Design review of a nanobody against an elongation factor EFG domain-containing protein

The target is an elongation factor EFG domain-containing protein from the Terrabacteria group, possibly a single domain of it: MSFEIASIQALKQGLKDAQPVLLEPVVSLHVKVPDSYTGEVISDLNVKRGRILGMTPDDGITQIDAEVPLAEIQRYAQDLRSVSHGKGTYTLEFNHYDQVPPNLEVKIIEDAKRDKLEEAA

The starting nanobody, numbered sequentially along the chain, is: EVQLVESGGGLVQAGGSLRLSCVASGIDISNDDLAWYRQPPGNERDWVATIYKGNTYYADSVKGRFTVSRDNAKNTLYLQMNSLEPEDTATYYCWDFNNRIWGQGTLVTVSS

Folding the sequences together gives this model.
């Protein structure tokens, strides 16, 4: 061995078969607004590629829970103040990473495939 | 007297369909933000769908299977539920965000 060499070659093959993807951070967003502003808040989050996970009414206030790409909410304090007429508050926390748009991914994958073919030769 | 009354619940087999109705009396809901919620047995009340000025929004678990709509002439909110699954078993409630009132609920049971 052979054994050590075969293990190294099996690991190299696993890395070549991986298809690397580009990721972007997604946050959990928790918004509290008076009930009458829920429509404007969810409409704004929809424009921001947000995914509404829940809406919980509690004593005149609705909490809206969503997952939103971090890139879409860089100015969310200002945006929320605008759509909620100053009445909304929010918190956020990191959730996970998601894939970047496919057209950029295609070029990266094609470059990686070329490199893999050269290694195999 | 101001109230929302749901109807249309019942027992249905998996893969089946039901249409729920929520009729408002004592208030006009034609310009309100309205929603459907459901409470599965032994669990908290979960959001299902919202209608706002002709725009509709759905929880991921029901998207593509459920459709929320309203008929302003009948002062009624609807929920069309297709491709029902046992996990959809719950008491379904309508909610008016503007007047902050709940309906009384209608039970939907989906058997396998």
């Amino acid at each position: 061995m052979s054994f050590e060499i075969a293990s190294i070659q099996a690991l190299k093959q696993g890395l070549k078969d991986a298809q690397p993807v580009l990721l972007e951070p997604v946050v959990s967003l928790h918004v509290k607004v008076p009930d009458s502003y829920t429509g404007e808040v969810i409409s704004d989050l929809n424009v921001k590629r947000g995914r509404i996970l829940g809406m919980t009414p509690d004593d005149g206030i609705t909490q809206i829970d969503a997952e939103v790409p971090l890139a879409e909410i860089q100015r969310y304090a200002q945006d929320l103040r605008s759509v909620s007429h100053g009445k909304g508050t929010y918190t956020l926390e990191f959730n996970h990473y998601d894939q970047v748009p496919p057209n950029l991914e295609v070029k990266i994958i094609e470059d990686a495939k070329r490199d893999k073919l050269e290694e195999a030769a | 007297e101001v109230q929302l009354v749901e109807s249309g619940g019942g027992l249905v087999q998996a893969g089946g369909s039901l249409r729920l109705s929520c009729v408002a009396s004592g208030i006009d809901i034609s310009n309100d933000d309205l929603a459907w919620y459901r409470q599965p047995p032994g669990n908290e009340r979960d959001w299902v769908a919202t209608i706002y000025k002709g725009n509709t929004y759905y929880a991921d678990s029901v998207k593509g299977r459920f459709t929320v709509s309203r008929d302003n002439a009948k002062n009624t909110l609807y929920l069309q539920m297709n491709s029902l699954e046992p996990e959809d078993t719950a008491t379904y409630y309508c909610w008016d965000f503007n007047n902050r009132i709940w309906g009384q609920g209608t039970l939907v049971t989906v058997s396998s």

All structures and binding effects described here are computed predictions, not measurements.

The first variant, Phe97Gln, ranks lower than the starting design, which remains the template. In the binder's CDR3, Phe97 rests against Asp35, Thr38, Met55 and Thr62 of the target. With glutamine the complex cannot be modelled reliably, which suggests that a flexible, polar amide is a poor substitute for the ring on this patch.

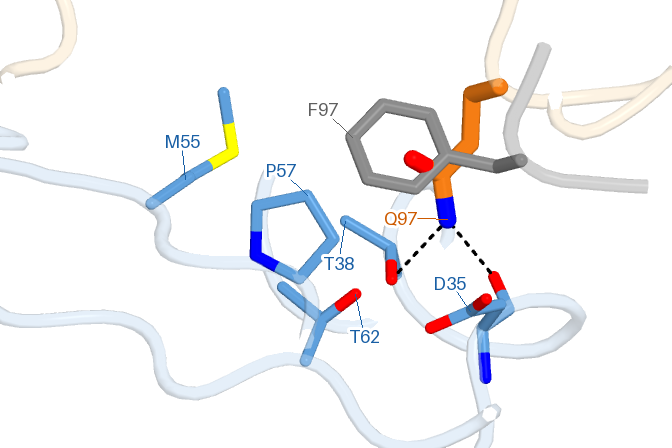
Phe97Gln near the target's Asp35, Thr38, Met55 and Thr62, with the old side chain gray, the new one orange and target residues blue. In every panel, a dashed line is a polar contact in that particular model; the discussion ignores those that don't recur across predictions.

Thr50Arg comes out far behind in the prediction and is dropped. The binder's Thr50, in CDR2, lies against the target's Ile42, and the arginine variant finds no dependable placement. A long, charged side chain probably has neither room nor a partner beside this hydrophobic residue.

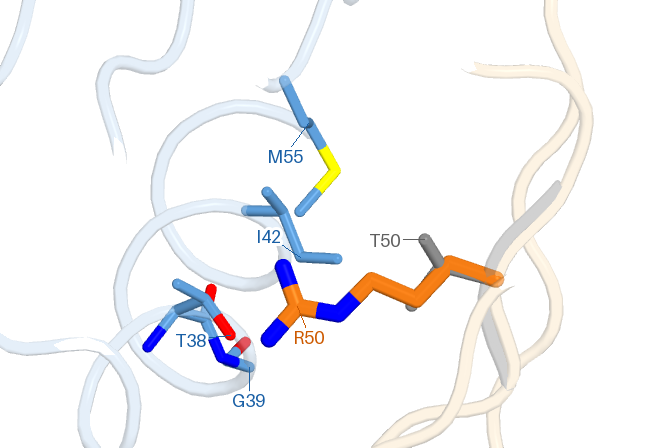
Thr50Arg laid onto the earlier pose, with the target's Thr38, Gly39, Ile42 and Met55.

With Tyr57Arg, the design ranks far higher and becomes the template. Tyr57 of CDR2 leans on the target's helical residues Ile42 and Asn46. Arginine gives up Ile42, but hydrogen-bonds to Asn46 and reaches the target's Ile52 on the adjoining strand. Its length and its hydrogen-bond donors plausibly help it span helix and strand in this template.

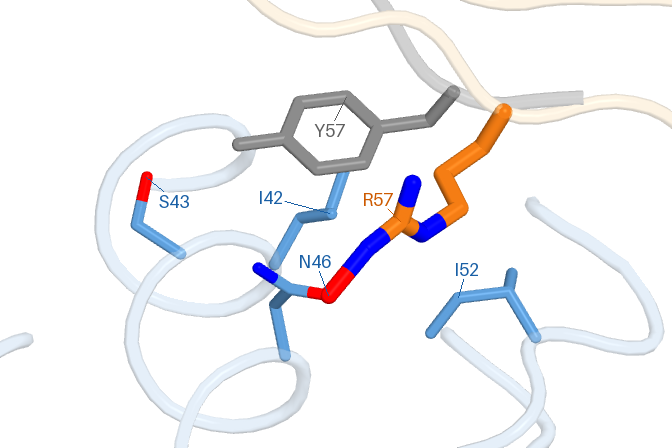
Tyr57Arg beside the target's Ile42, Ser43, Asn46 and Ile52.

Asn55Thr + Arg57Tyr falls far behind in the prediction, so the template keeps Arg57. The binder's Asn55 has no lasting contact with the target, whereas Arg57 engages Asn46 and Ile52. The variant's binding mode is uncertain. Undoing the previous gain may be to blame, but a cost from the threonine cannot be excluded.

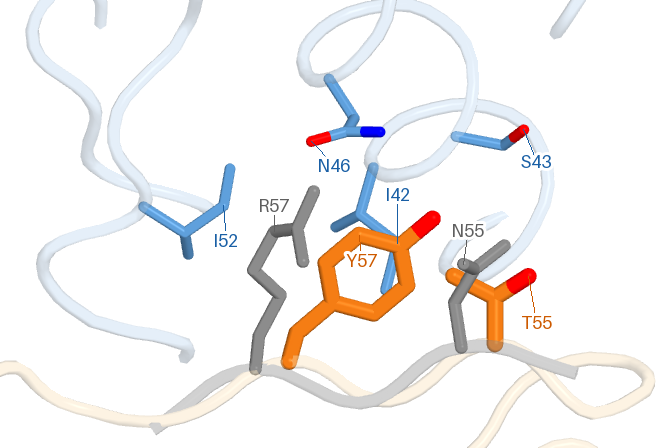
Asn55Thr + Arg57Tyr with the target's Ile42, Ser43, Asn46 and Ile52.

Tyr52Met + Arg100Thr ranks far lower and is set aside. In the template, Tyr52 of CDR2 covers the target's Gly39, Ile42 and Ser43, while Arg100 of CDR3 touches Gly60 and forms a salt bridge with Asp35. The variant removes both a ring and a charge and yields no trustworthy pose, leaving the share of each substitution unknown.

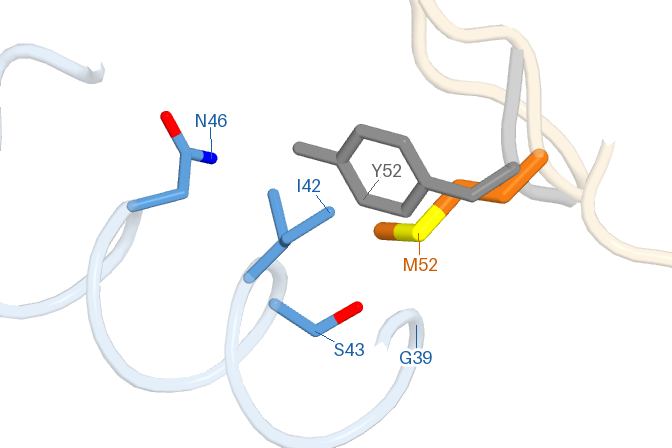
Tyr52Met laid onto the earlier pose, with the target's Gly39, Ile42, Ser43 and Asn46.

Asp28Thr comes out ahead in the prediction and joins Arg57 in the template. Neither residue at this CDR1 position makes steady contact with the target, so contacts do not explain the gain. An effect on loop shape is possible, as is a benefit from carrying less negative charge toward an acidic target.

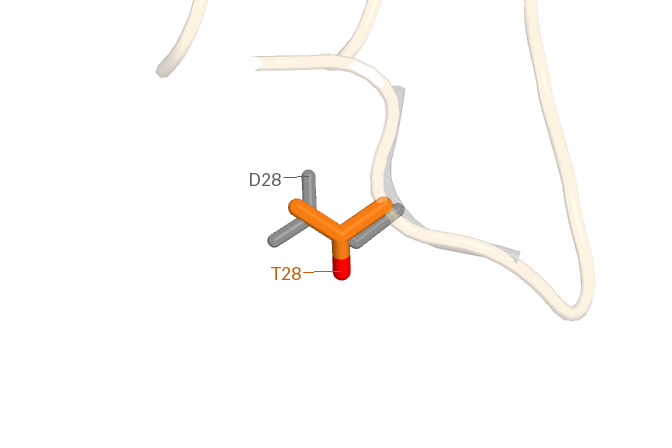
Asp28Thr, with no target residue close enough to be drawn.

The Tyr52Leu variant ranks lower and is not kept. Leucine retains the target's Ile42 but loses Gly39 and Ser43. The binder's Arg57 also loses its contact with the target's Ile52 and a hydrogen bond to the backbone of Gly50. A flat ring seems to cover this helix better than a shorter, branched side chain, and may help position its neighbours.

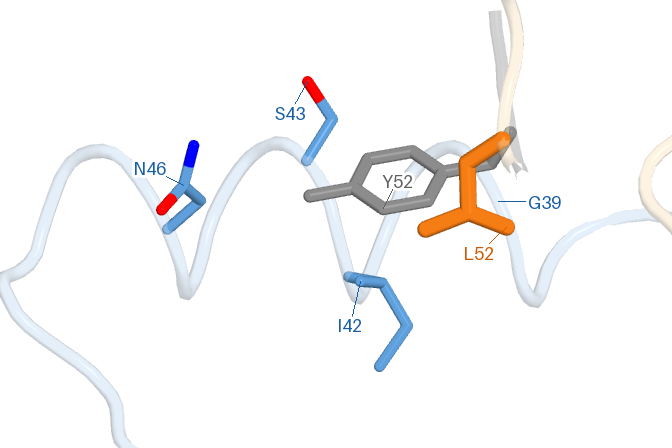
Tyr52Leu against the target's Gly39, Ile42, Ser43 and Asn46.

Asp33Ala + Arg57Tyr ranks higher, and both substitutions enter the template. In CDR1, Asp33 hydrogen-bonds to the backbone of the target's Gly39, which alanine only grazes. Tyr57 trades the arginine's hydrogen bonds to Asn46 and Gly50 for packing across the target's Ile42, Asn46 and Ile52. Meanwhile, the binder's Tyr52 leaves Ile42 and settles against Glu40 with a hydrogen bond. Removing an acid near Glu40 may allow this arrangement, although the gain can only be assigned to the pair.

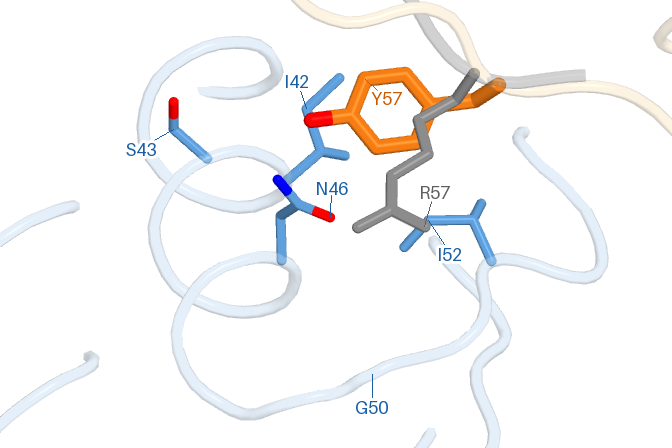
Arg57Tyr with the target's Ile42, Ser43, Asn46, Gly50 and Ile52.

The prediction puts Tyr57Thr + Arg100Thr far behind, and the template stands. No credible complex emerges. Threonine is probably too short either to span the target's Ile42, Asn46 and Ile52 as Tyr57 does or to reach Asp35 as Arg100 does, and it cannot form a salt bridge. Either loss could be responsible.

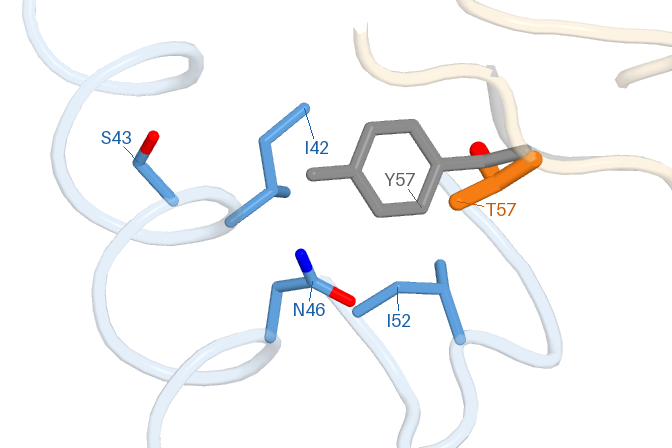
Tyr57Thr laid onto the earlier pose, with the target's Ile42, Ser43, Asn46 and Ile52.

Tyr52Lys + Tyr58Arg ranks lower and is discarded. Lys52 keeps only the target's Gly39, losing Ser43 and the hydrogen bond to Glu40, and the binder's Lys53 loses its salt bridge to Glu40 as well. Position 58, also in CDR2, just brushes the target's Ile52 with either residue. The contacts point toward the missing Tyr52 ring, though the two substitutions are not separated.

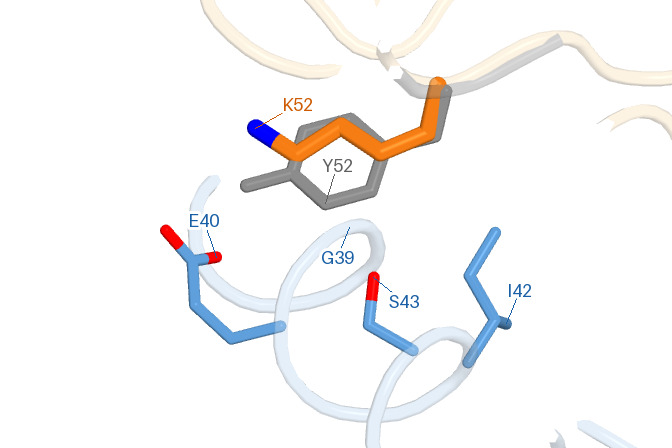
Tyr52Lys beside the target's Gly39, Glu40, Ile42 and Ser43.

Thr50Asn ranks far lower, so threonine stays. In this template, position 50 lies against the target's Met55, and asparagine preserves that contact. Elsewhere, the binder's Tyr57 comes away from the target's Ile52, and its Lys63 is no longer close to the like-charged Arg51. These changes hardly account for so large a drop, but a polar amide may be costly to bury beside methionine.

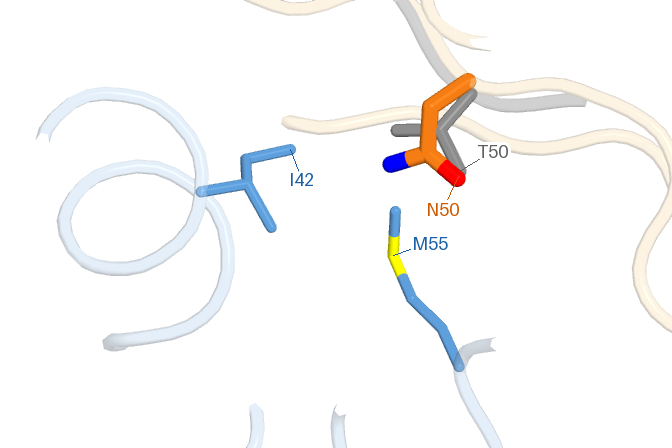
Thr50Asn with the target's Ile42 and Met55.

Tyr57Asp comes out far behind in the prediction and is not adopted. Where tyrosine spans the target's Ile42, Asn46 and Ile52, aspartate scarcely reaches Ile52. The binder shifts, and its framework residue Tyr37 stops packing against the target's Met55. A short, charged side chain appears unable to cover this partly hydrophobic surface.

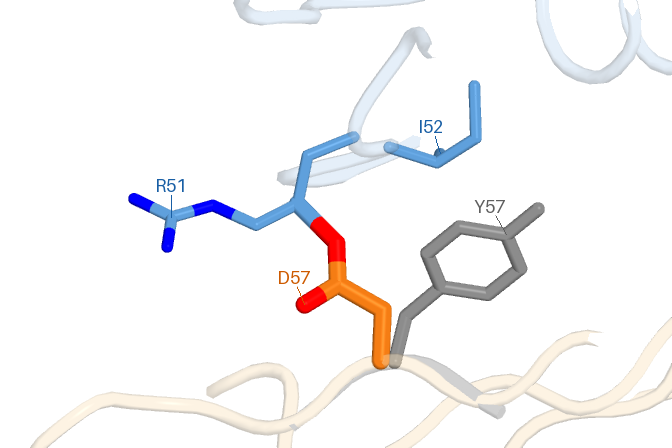
Tyr57Asp near the target's Arg51 and Ile52, with the old binder laid onto the new pose.

Asn55Glu ranks about level with the template, which keeps its asparagine. This CDR2 residue makes only glancing contact with the target's Asn46, while glutamate lies against Ser43 and hydrogen-bonds to it. The new bond brings no clear predicted gain, perhaps because it merely replaces bonds to water at the edge of the interface.

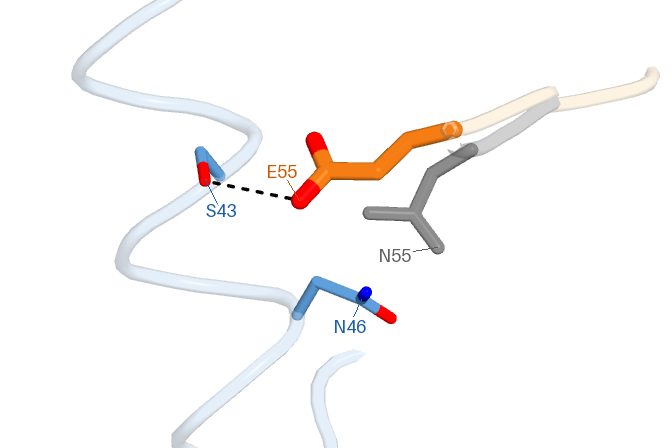
Asn55Glu beside the target's Ser43 and Asn46.

For Thr50Ile, the prediction comes out behind, and the template is unchanged. Isoleucine meets the target's Gly39 and Ile42 in place of Met55, and the binder adopts a different pose. Arginine, asparagine and isoleucine all rank below threonine here, which suggests a tight space where added hydrophobicity does not make up for added bulk.

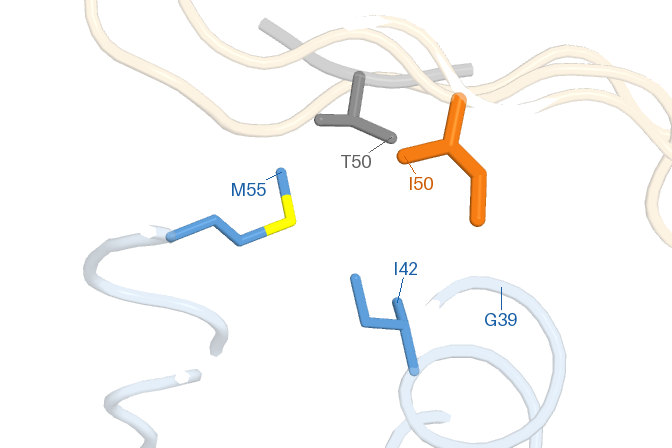
Thr50Ile with the target's Gly39, Ile42 and Met55.

Asp32Asn ranks higher and is carried into the template. This CDR1 position has no persistent target contact before or after, so the contacts offer no explanation. Because asparagine keeps nearly the same shape without the charge, weaker long-range repulsion from acidic target residues such as Asp35 and Glu40 is a reasonable guess.

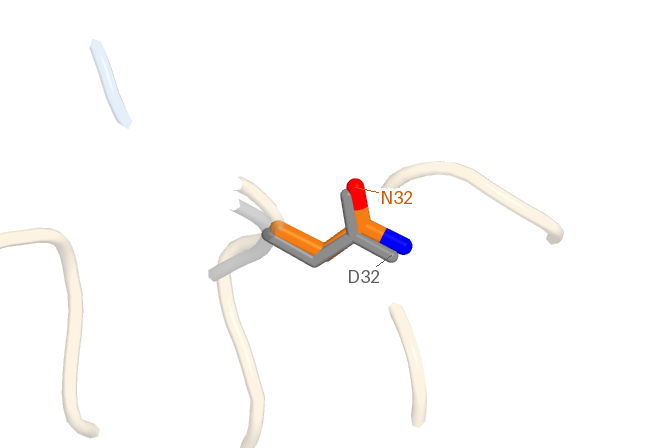
Asp32Asn, with no target residue near enough to be shown.

Arg100Lys comes out roughly even in the prediction, and arginine is retained. Lysine still lies against the target's Asp35, although the salt bridge is no longer seen. A long, positive side chain near that acid may be sufficient without the exact pairing that arginine provides.

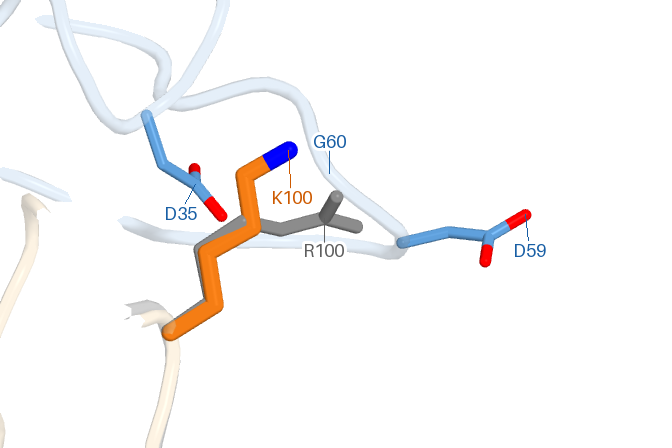
Arg100Lys near the target's Asp35, Asp59 and Gly60.

Tyr57Arg, made on the current template, ranks far lower, and tyrosine stays. The binder takes a different pose, in which arginine abandons the target's Ile42, Asn46 and Ile52 for contact with Gly54, a hydrogen bond to Thr56 and a salt bridge with Asp65. The same substitution gave a large predicted gain before positions 28, 32 and 33 changed. Its value therefore seems to depend on CDR1, and a new salt bridge is no guarantee of a better design.

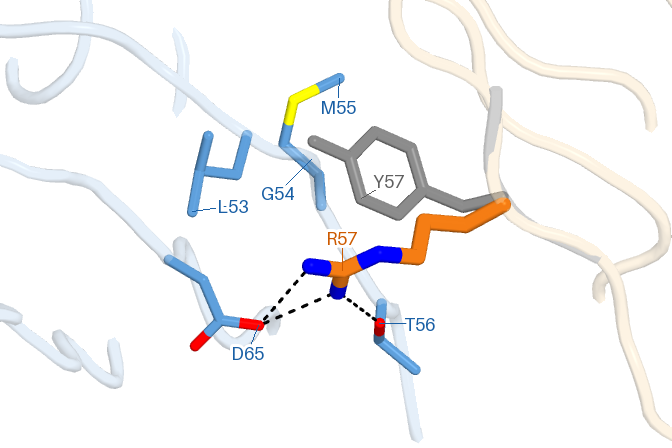
Tyr57Arg with the target's Leu53, Gly54, Met55, Thr56 and Asp65, the old binder laid onto the new pose.

Tyr57Trp ranks about the same as the template and does not replace it. Tryptophan covers the same target residues, Ile42, Asn46 and Ile52, and adds a hydrogen bond to Asn46, while the binder's Tyr52 loses touch with Ser43. Either ring appears to suit the site, with the small gain and loss possibly cancelling.

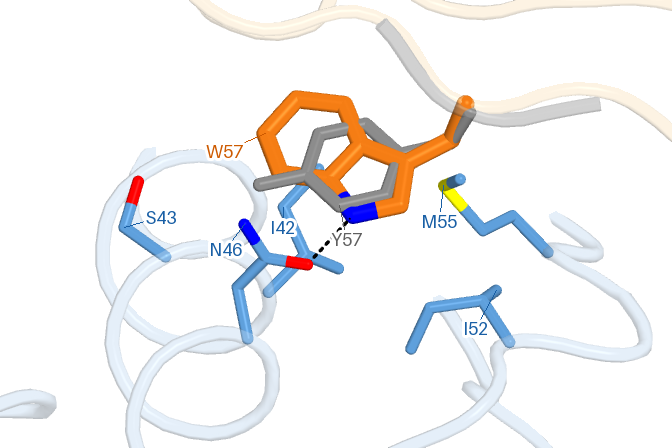
Tyr57Trp against the target's Ile42, Ser43, Asn46, Ile52 and Met55.

Asn98Ser leaves the ranking essentially unchanged and is not taken forward. Asn98 of CDR3 only skims the target's Ser36, and serine makes no steady contact, so this position probably contributes little to the interface.

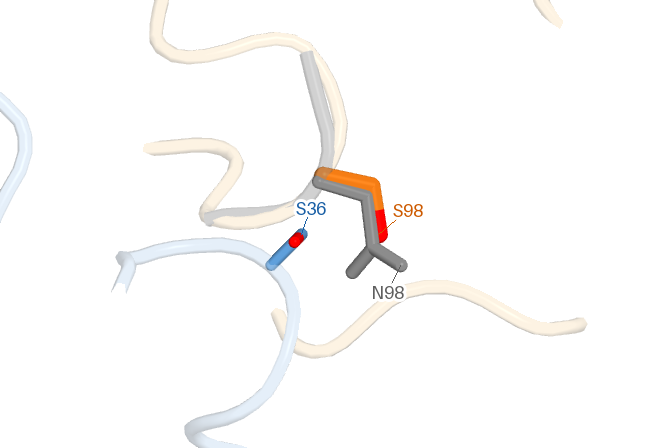
Asn98Ser near the target's Ser36.

The best design overall carries Asp28Thr + Asp32Asn + Asp33Ala, with position 57 back at its original tyrosine. It ranks far higher than the starting nanobody, and its interface is predicted with confidence. Its sequence is: EVQLVESGGGLVQAGGSLRLSCVASGITISNNALAWYRQPPGNERDWVATIYKGNTYYADSVKGRFTVSRDNAKNTLYLQMNSLEPEDTATYYCWDFNNRIWGQGTLVTVSS

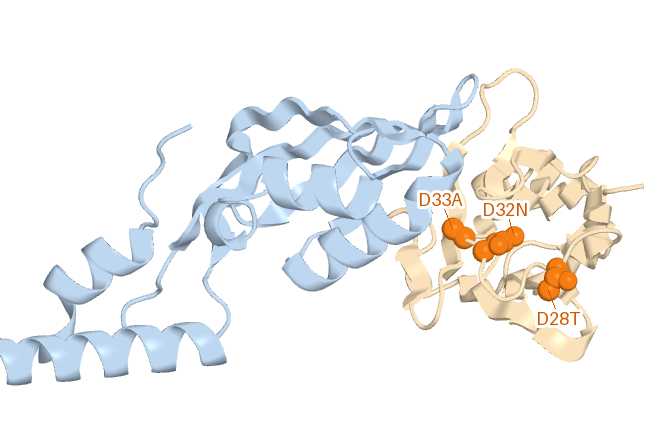
The final complex, with the target pale blue, the binder pale orange and the side chains that differ from the start as orange spheres.

The predictions favor a binder that lays aromatic side chains over the target's helix and adjoining strands. On the strands, the binder's Trp47 covers the target's Ile52 through Met55, Tyr37 hydrogen-bonds to the Met55 backbone, and Tyr37, Trp95 and Trp102 meet Pro57. These binder positions were never varied, so their importance is inferred from contacts alone. Among those tested, position 97 prefers phenylalanine to glutamine against the target's Thr38, Met55 and Thr62, and position 50 does best with a compact threonine beside Met55. Position 52 favors tyrosine along the target's Gly39, Glu40 and Ser43. Position 57 is best served in the final context by tyrosine or tryptophan across Ile42, Asn46 and Ile52.

Around this core, the modelled binder answers the target's charges: arginine or lysine at 100 faces Asp35, Lys53 pairs with Glu40, and Asp60 pairs with Arg51, although the binder's Lys63 also remains near that arginine. The predictions favor neutral residues over the CDR1 aspartates at 28, 32 and 33, with the last tested only in combination, while positions 55 and 98 tolerate the single substitutions tried. They disfavor larger residues at 50, the loss of the rings at 52 and 97, and a short acid at 57, and they support arginine at 57 only in the earlier CDR1 context.